# A minibinder interface on HypA

## The starting helix and strand

The starting design was a 71-residue minibinder that laid its first helix and second strand against the hydrogenase nickel incorporation protein HypA from Nitrosocosmicus. All structures and binding effects here were computed, not measured in a laboratory.

Target sequence: MTKMIKLKVIPLPAEGSRTLFSTHDKDALVKGIENETYLCGNCEFVLAENVIPNTYTSIVFECPECKSYNEITS

Starting binder sequence: GLKELRAQRFFRALARASENLRKYFKEKEGELSEKEKIRRTERTLRRLKRRYGISRKFEVRVRGNTIIIIH

The two are predicted to dock like this:
């Protein structure tokens, strides 16, 4: 079963600290076949769908709907 | 399906590659221009797209050592 995880909204990350994933589309940037799905912490837009746990911990997702920056908490 | 598996492998590889690129850029602090960092990131992205059969277009931006990948 896919586990739905609401990510932590953060301010713009410090320079050089992270890789930022963003999309112009109204669809999740990252899609896979595994069991975690990440939601924007502000608006619940699906940022990454069915991904492998612990793969994207260094990635910050910019929500295309509300422009919030989102990180995965451990 | 097979298409989702290839995309999953591509994005996993991209996430790892971007981490390695950021570490490399930090090690080479002051030696690489922003344009060179973009070119290196674009080269890596093209290689991964070929490897996994991905046709999606991506825009790359770099600010200092932060890599921004936009679809």
């Amino acid at each position: 079963m896919t586990k739905m995880i609401k990510l932590k909204v953060i301010p713009l990350p410090a320079e050089g600290s992270r890789t930022l994933f963003s999309t112009h589309d109204k669809d999740a940037l990252v899609k896979g076949i595994e069991n975690e799905t990440y939601l924007c912490g502000n608006c619940e837009f699906v940022l990454a769908e069915n991904v492998i746990p612990n793969t994207y911990t260094s990635i910050v997702f910019e929500c295309p709907e509300c422009k919030s920056y989102n990180e995965i908490t451990s | 399906g097979l298409k989702e598996l290839r995309a999953q492998r591509f994005f996993r590889a991209l996430a790892r590659a971007s981490e390695n690129l950021r570490k490399y850029f930090k090690e080479k602090e002051g030696e690489l221009s922003e344009k060179e960092k973009i070119r290196r990131t674009e080269r890596t992205l093209r290689r991964l797209k070929r490897r996994y059969g991905i046709s999606r277009k991506f825009e790359v931006r770099v600010r200092g050592n932060t890599i921004i990948i936009i679809h």

The binder's helix ran from the target loop around Gly32 and Ile33, past target Phe21 and Tyr56, to target Thr19. Alongside it, binder Ile67, Ile69 and His71 made backbone hydrogen bonds with target Leu20, Ser22 and His24, pairing strand with strand. Each design was made from the best binder up to that point, called the parent sequence, and compared with it.

## The helix face and the strand edge

The first design carried Ser18→His + Arg22→Lys. Both original residues hydrogen-bonded to target Thr19, and Arg22 also reached the backbone of target Gly16 and Ser17 and lay against Arg18. The mutant was predicted to bind far less avidly than the parent sequence. No reliable pose emerged. Histidine may have crowded the site, or lysine may have failed to reproduce arginine's hydrogen bonding.

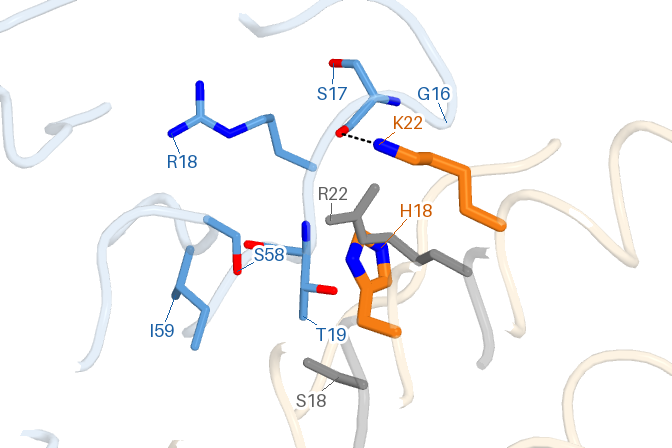
Ser18→His + Arg22→Lys near target Gly16 to Thr19, with old side chains gray, new ones orange and target residues blue. Only one of the repeated predictions is pictured each time, with dashes for its possible hydrogen bonds; only those that persist from model to model count as bonds in the text.

Ile67→Pro changed a strand residue that touched target Thr19 and paired with the backbone of target Leu20. In this variant, the binder's modelled hold was weaker. A backbone bond to Leu20 survived, while binder Glu19 replaced Ser18 and Arg22 in bonding to Thr19. Proline has no amide hydrogen and restricts the backbone, so it probably suited the strand poorly.

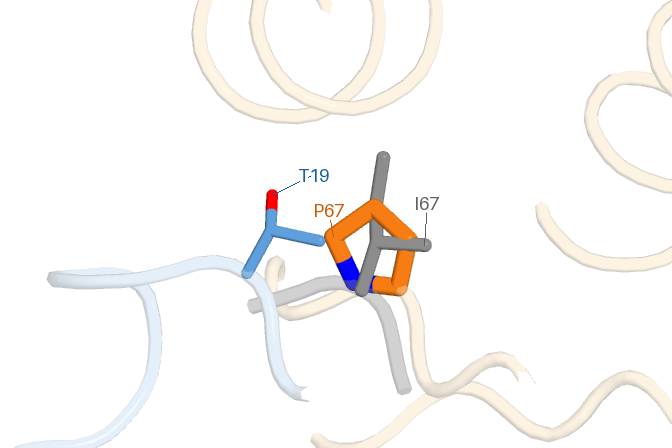
Ile67→Pro beside target Thr19.

Arg12→Phe replaced a helix residue that rested on target Ile52 and Thr55. On this prediction, the change would make binding weaker. Phenylalanine kept only Thr55, and among other shifts binder His71 lost its hydrogen bond to target Asp25. A rigid ring may have spanned this patch less well than a long, flexible side chain.

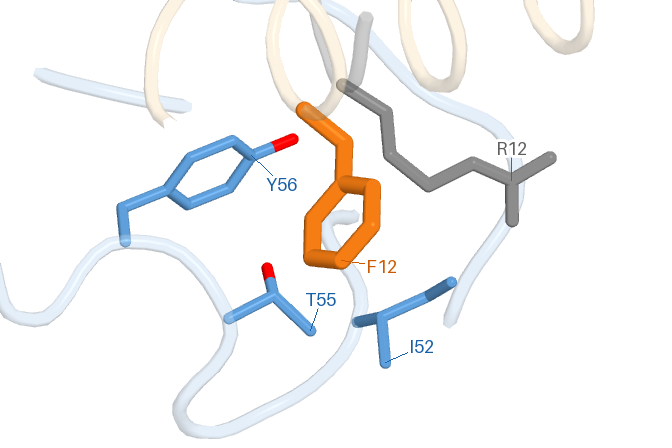
Arg12→Phe with target Ile52, Thr55 and Tyr56.

Gln8→Glu + Ile67→Pro combined the proline opposite target Leu20 with a change to a glutamine that touched target Gly32 and Ile52 and bonded to the Ile33 backbone. The pair was predicted to be affinity-reducing. The complex could not be placed reliably. Proline had already been unfavorable alone, so glutamate's share was unclear.

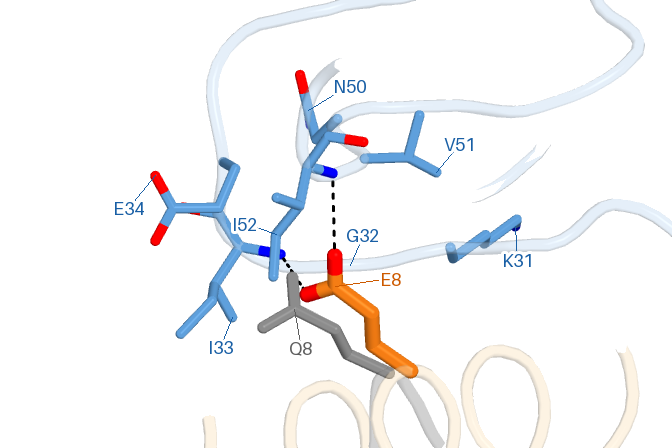
Gln8→Glu among target Gly32, Ile33 and Ile52.

Phe11→Leu + Ala15→His + Ile69→Leu altered the middle of the interface. Phe11 had touched target Leu29, Val30 and Tyr56, Ala15 target Tyr56 and Ile59, and Ile69 target Phe21. With these changes, the binder was expected to rank below the parent sequence. Leu11 exchanged Leu29 for Phe21, His15 bonded to the backbone of target Thr55 and Ser58, and Leu69 kept the strand pairing. The added contacts did not explain the decline, though losing the aromatic ring may have contributed.

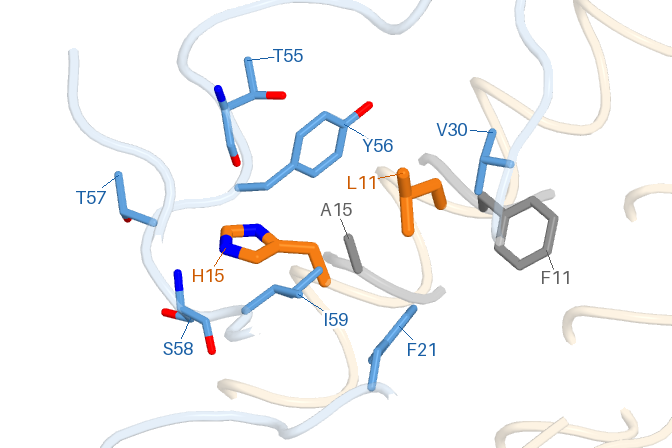
Phe11→Leu + Ala15→His with target Phe21, Val30, Tyr56 and Ile59.

Ser18→Arg + Glu19→Leu + Arg56→Phe replaced residues that hydrogen-bonded to target Thr19, Ser58 and the Leu29 backbone, respectively. After these changes, the computed affinity was far lower. There was no dependable pose to interpret, but a long arginine in serine's small space was one plausible cause.

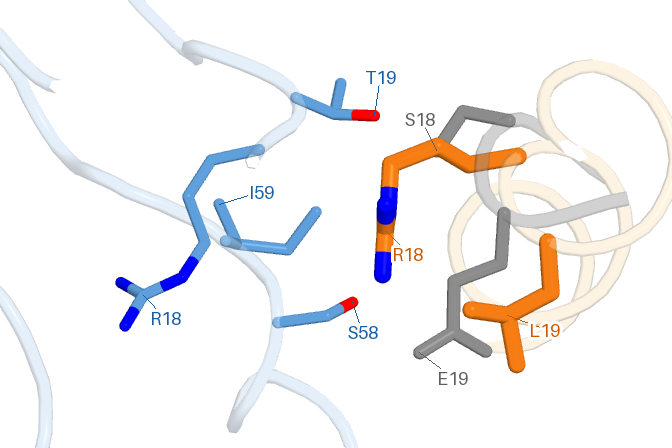
Ser18→Arg + Glu19→Leu laid onto the earlier design's pose, near target Thr19 and Ser58.

Phe11→Leu + Leu14→Met + Ile67→Phe swapped hydrophobic residues facing target Leu29, Val30 and Tyr56 (Phe11), Phe21 (Leu14), and Thr19 and Leu20 (Ile67). The mutant was predicted to bind less avidly than the parent sequence. Leu11 retained only Val30, Met14 found no lasting partner, and Phe67 merely grazed Leu20. This suggested that shape mattered here as well as hydrophobicity.

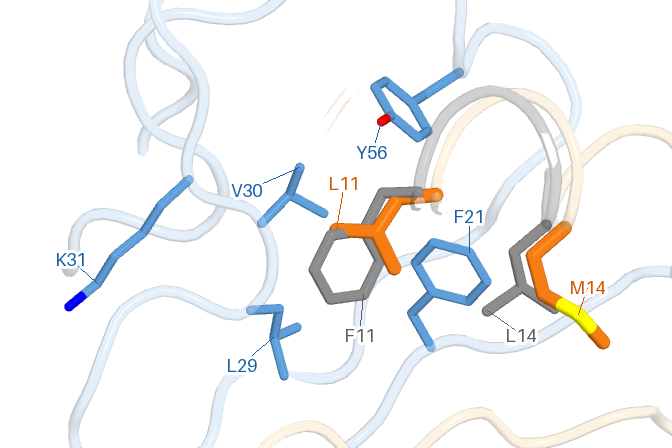
Phe11→Leu + Leu14→Met with target Phe21, Leu29, Val30 and Tyr56.

## The start of the helix and the hydrophobic center

Glu4→Ile changed a residue that only brushed target Lys31, Gly32 and Ile33. In this variant, the binder's predicted hold was stronger, and it became the parent sequence. Ile4 settled against Gly32 and Ile33, probably giving that loop a better nonpolar partner than a carboxylate could. Farther away, binder Ile67 and His71 gained backbone bonds to target Arg18 and Thr23, while binder Arg22 lost its bond to target Gly16.

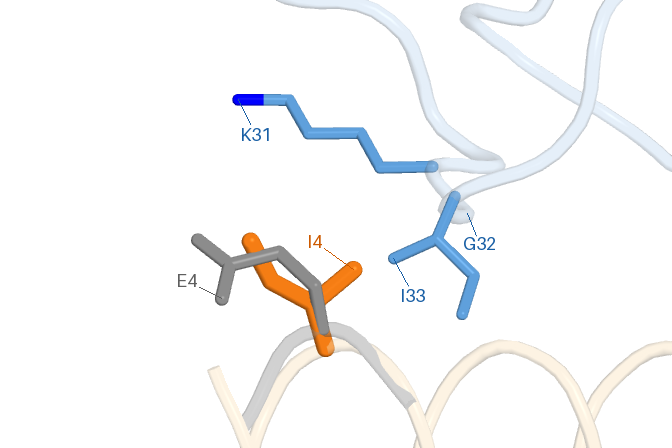
Glu4→Ile beside target Lys31, Gly32 and Ile33.

Leu14→Phe + Ala15→Gly + Ile68→Glu replaced the residues lying on target Phe21, on Tyr56 and Ile59, and on Leu20, respectively. On this prediction, the changes would make binding much weaker. No trustworthy pose was found. Phenylalanine could have crowded Phe21, glycine loosened the helix, or glutamate put charge against a nonpolar surface.

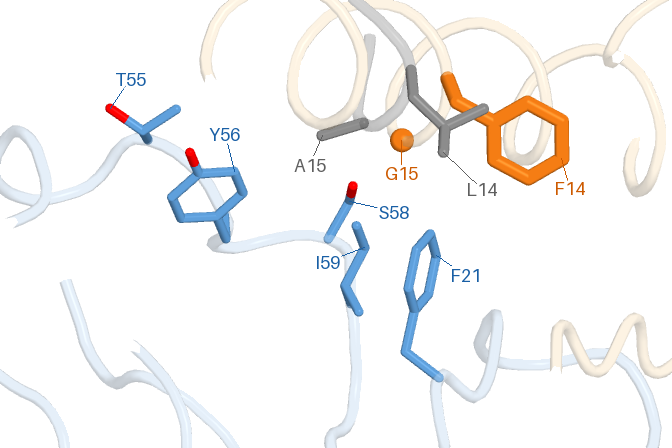
Leu14→Phe + Ala15→Gly with target Phe21, Tyr56 and Ile59.

In Phe58→Asn + Ile68→Met, the original Phe58 sat in the binder's first strand with no stable target contact, while Ile68 touched target Leu20. The computed classification was strongly affinity-reducing. The binding geometry was uncertain. Phe58 may have supported the binder's own fold, or the strand may have preferred a β-branched residue at position 68.

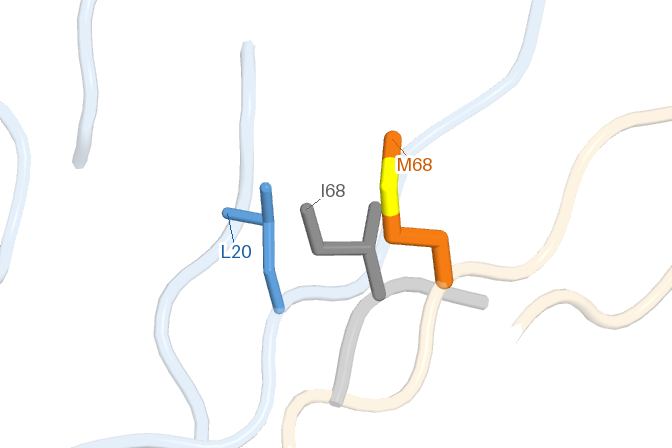
Ile68→Met beside target Leu20.

Gln8→Glu + Ile67→Pro was then tested with Ile4 present. Gln8 still met target Gly32, Ile33 and Ile52, and Ile67 now paired with target Arg18 and Leu20. The design was expected to rank far below the parent sequence. Glu8 added a bond to the Ile52 backbone, but Pro67 lost the Arg18 pairing, and the helix lost hydrogen bonds to target Thr19 and Ser58. Proline again seemed the likelier cause.

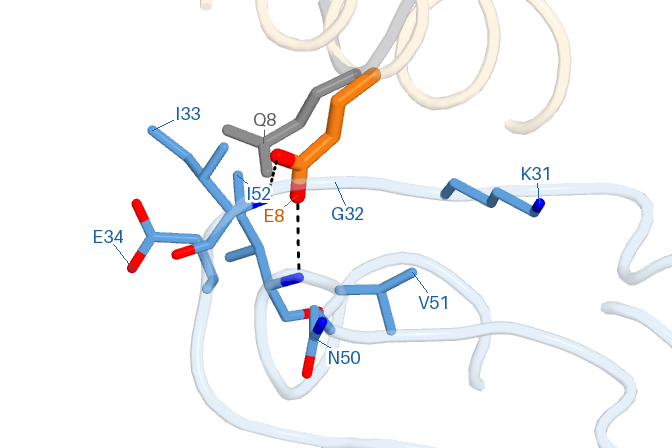
Gln8→Glu between target Lys31 to Glu34 and Asn50 to Ile52.

Phe11→Leu + Ser18→Phe replaced the ring on target Val30 and Tyr56 and the serine bonded to target Thr19. After these changes, the predicted affinity was far lower. The model gave no convincing placement. Both lost packing at position 11 and excess bulk at position 18 fitted the earlier designs, though neither was isolated.

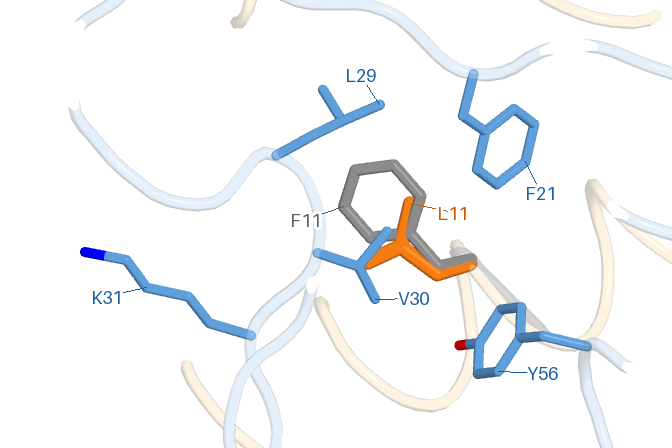
Phe11→Leu laid onto the earlier design's pose, near target Phe21, Val30 and Tyr56.

Leu5→Glu + Gln8→Glu put acidic residues where Leu5 touched target Ile33 and Gln8 bonded to its backbone. The mutant was predicted to bind more avidly than the parent sequence, and both changes were carried forward. Glu5 still lay against Ile33. Glu8 kept target Gly32 and Ile52, added Val51, and moved its hydrogen bond to the Ile52 backbone. A closer fit to that loop may have helped, but neither change could be credited alone.

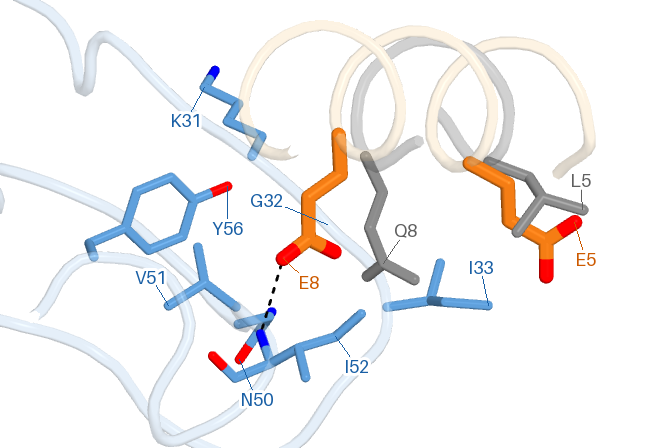
Leu5→Glu + Gln8→Glu with target Gly32, Ile33, Val51 and Ile52.

## The paired strand and the interface rim

Ser18→Lys + Arg22→Ala + Ile67→Val changed the helix residues bonded to target Thr19 and the strand residue paired with target Leu20. Arg22 had also contacted target Ser17 and Arg18. In this variant, the modelled hold was much weaker. No clear pose resulted. As before, enlarging Ser18 or removing the arginine's reach could have been responsible.

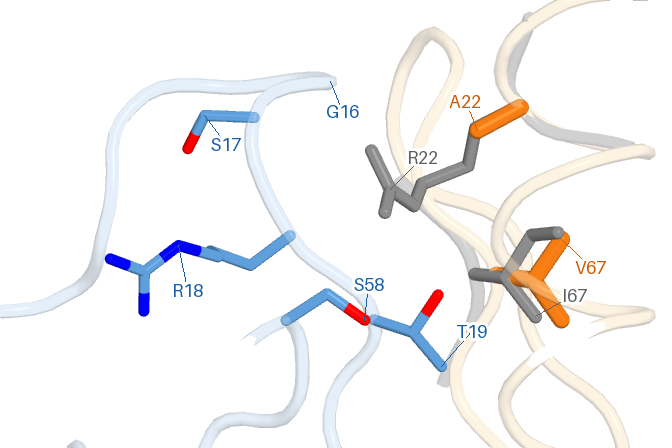
Arg22→Ala + Ile67→Val laid onto the earlier design's pose, near target Gly16 to Thr19.

Ile67→Pro was tried alone on the updated parent sequence, where Ile67 made a backbone bond with target Leu20. On this prediction, it would make binding far weaker. The binder had no well-defined position, consistent with proline disturbing the strand in each background tested.

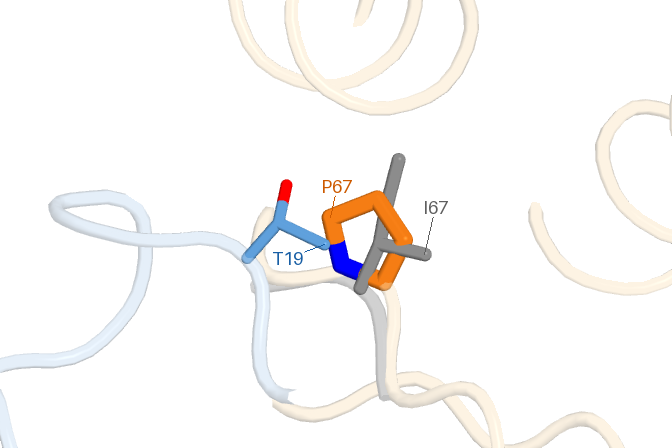
Ile67→Pro next to target Thr19.

Glu19→Met changed a helix residue that by now only skimmed target Ser58. It was predicted to be strongly affinity-reducing. Methionine made the same marginal contact, so the interface contacts did not explain the loss.

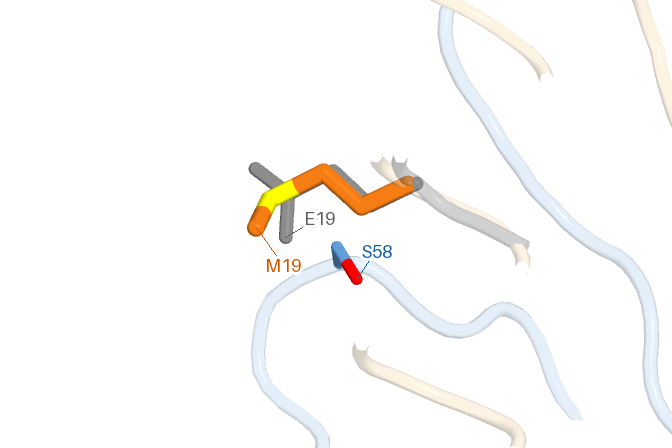
Glu19→Met beside target Ser58.

Ala7→Glu added charge at a helix position with no persistent target contact. The binder was expected to rank about level with the parent sequence, and the change was not kept. Glu7 also found no partner, presumably because it faced solvent.

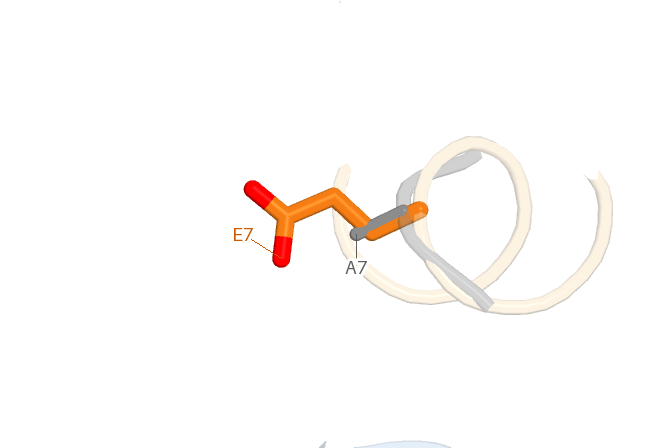
Ala7→Glu, with no target residue near enough to be drawn.

Glu8→Gln + Arg56→Val + Ile67→Lys restored glutamine where Glu8 touched target Gly32, Val51 and Ile52, and replaced the residues bonded to the backbones of target Leu29 and Leu20. After these changes, the computed affinity was higher, and all three were kept. Gln8 regained its bond to the target Ile33 backbone, and Val56 made no steady contact. Lys67 lay across target Leu20 and Ser22 and formed a salt bridge with target Glu62.

The strand pairing had also shifted by one residue, with binder Thr66, Ile68 and Ile70 now supplying the backbone bonds. Binder Gly64 and Asn65 gained bonds to target Gly16 and Pro13, while binder Ser18 and Arg22 lost theirs to target Thr19. The salt bridge and new register plausibly drove the gain, although none of the three changes was tested alone.

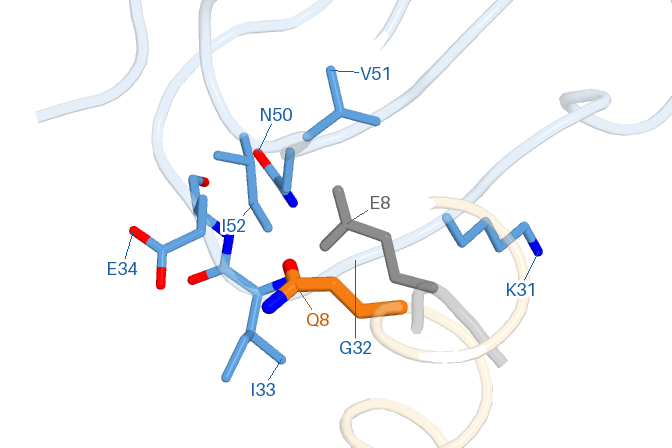
Glu8→Gln with target Gly32, Ile33, Val51 and Ile52.

## The whole interface

That last design was the best overall and was predicted to bind far better than the start, with a confidently modelled interface. It differed from the start by Glu4→Ile + Leu5→Glu + Arg56→Val + Ile67→Lys.

Final binder sequence: GLKIERAQRFFRALARASENLRKYFKEKEGELSEKEKIRRTERTLRRLKRRYGISVKFEVRVRGNTKIIIH

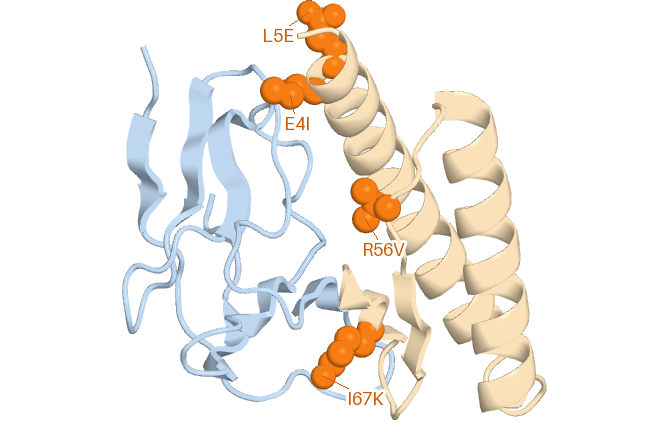
The final complex, with the target pale blue, the binder pale orange and side chains that differ from the start as orange spheres.

Along the helix, the predictions favored a hydrophobic residue at binder position 4 against target Gly32 and Ile33, and accepted either glutamine or glutamate at position 8 for bonding to the target backbone. In the center, they favored keeping aromatic Phe11, aliphatic Leu14 and small Ala15 over target Phe21, Val30, Tyr56 and Ile59. Small Ser18 and long Arg22 suited the stretch from target Gly16 to Thr19, though their hydrogen bonds to Thr19 were dispensable. These five positions were only changed in combinations, so their individual preferences remained inferences.

Along the strand, the predictions favored backbone pairing with target Leu20 and Ser22, with isoleucine kept at binder position 68 and, in the best design, lysine at 67 reaching target Glu62. They disfavored proline at 67, Arg12→Phe and Glu19→Met, as well as every combination that enlarged Ser18 or reduced Phe11 to leucine.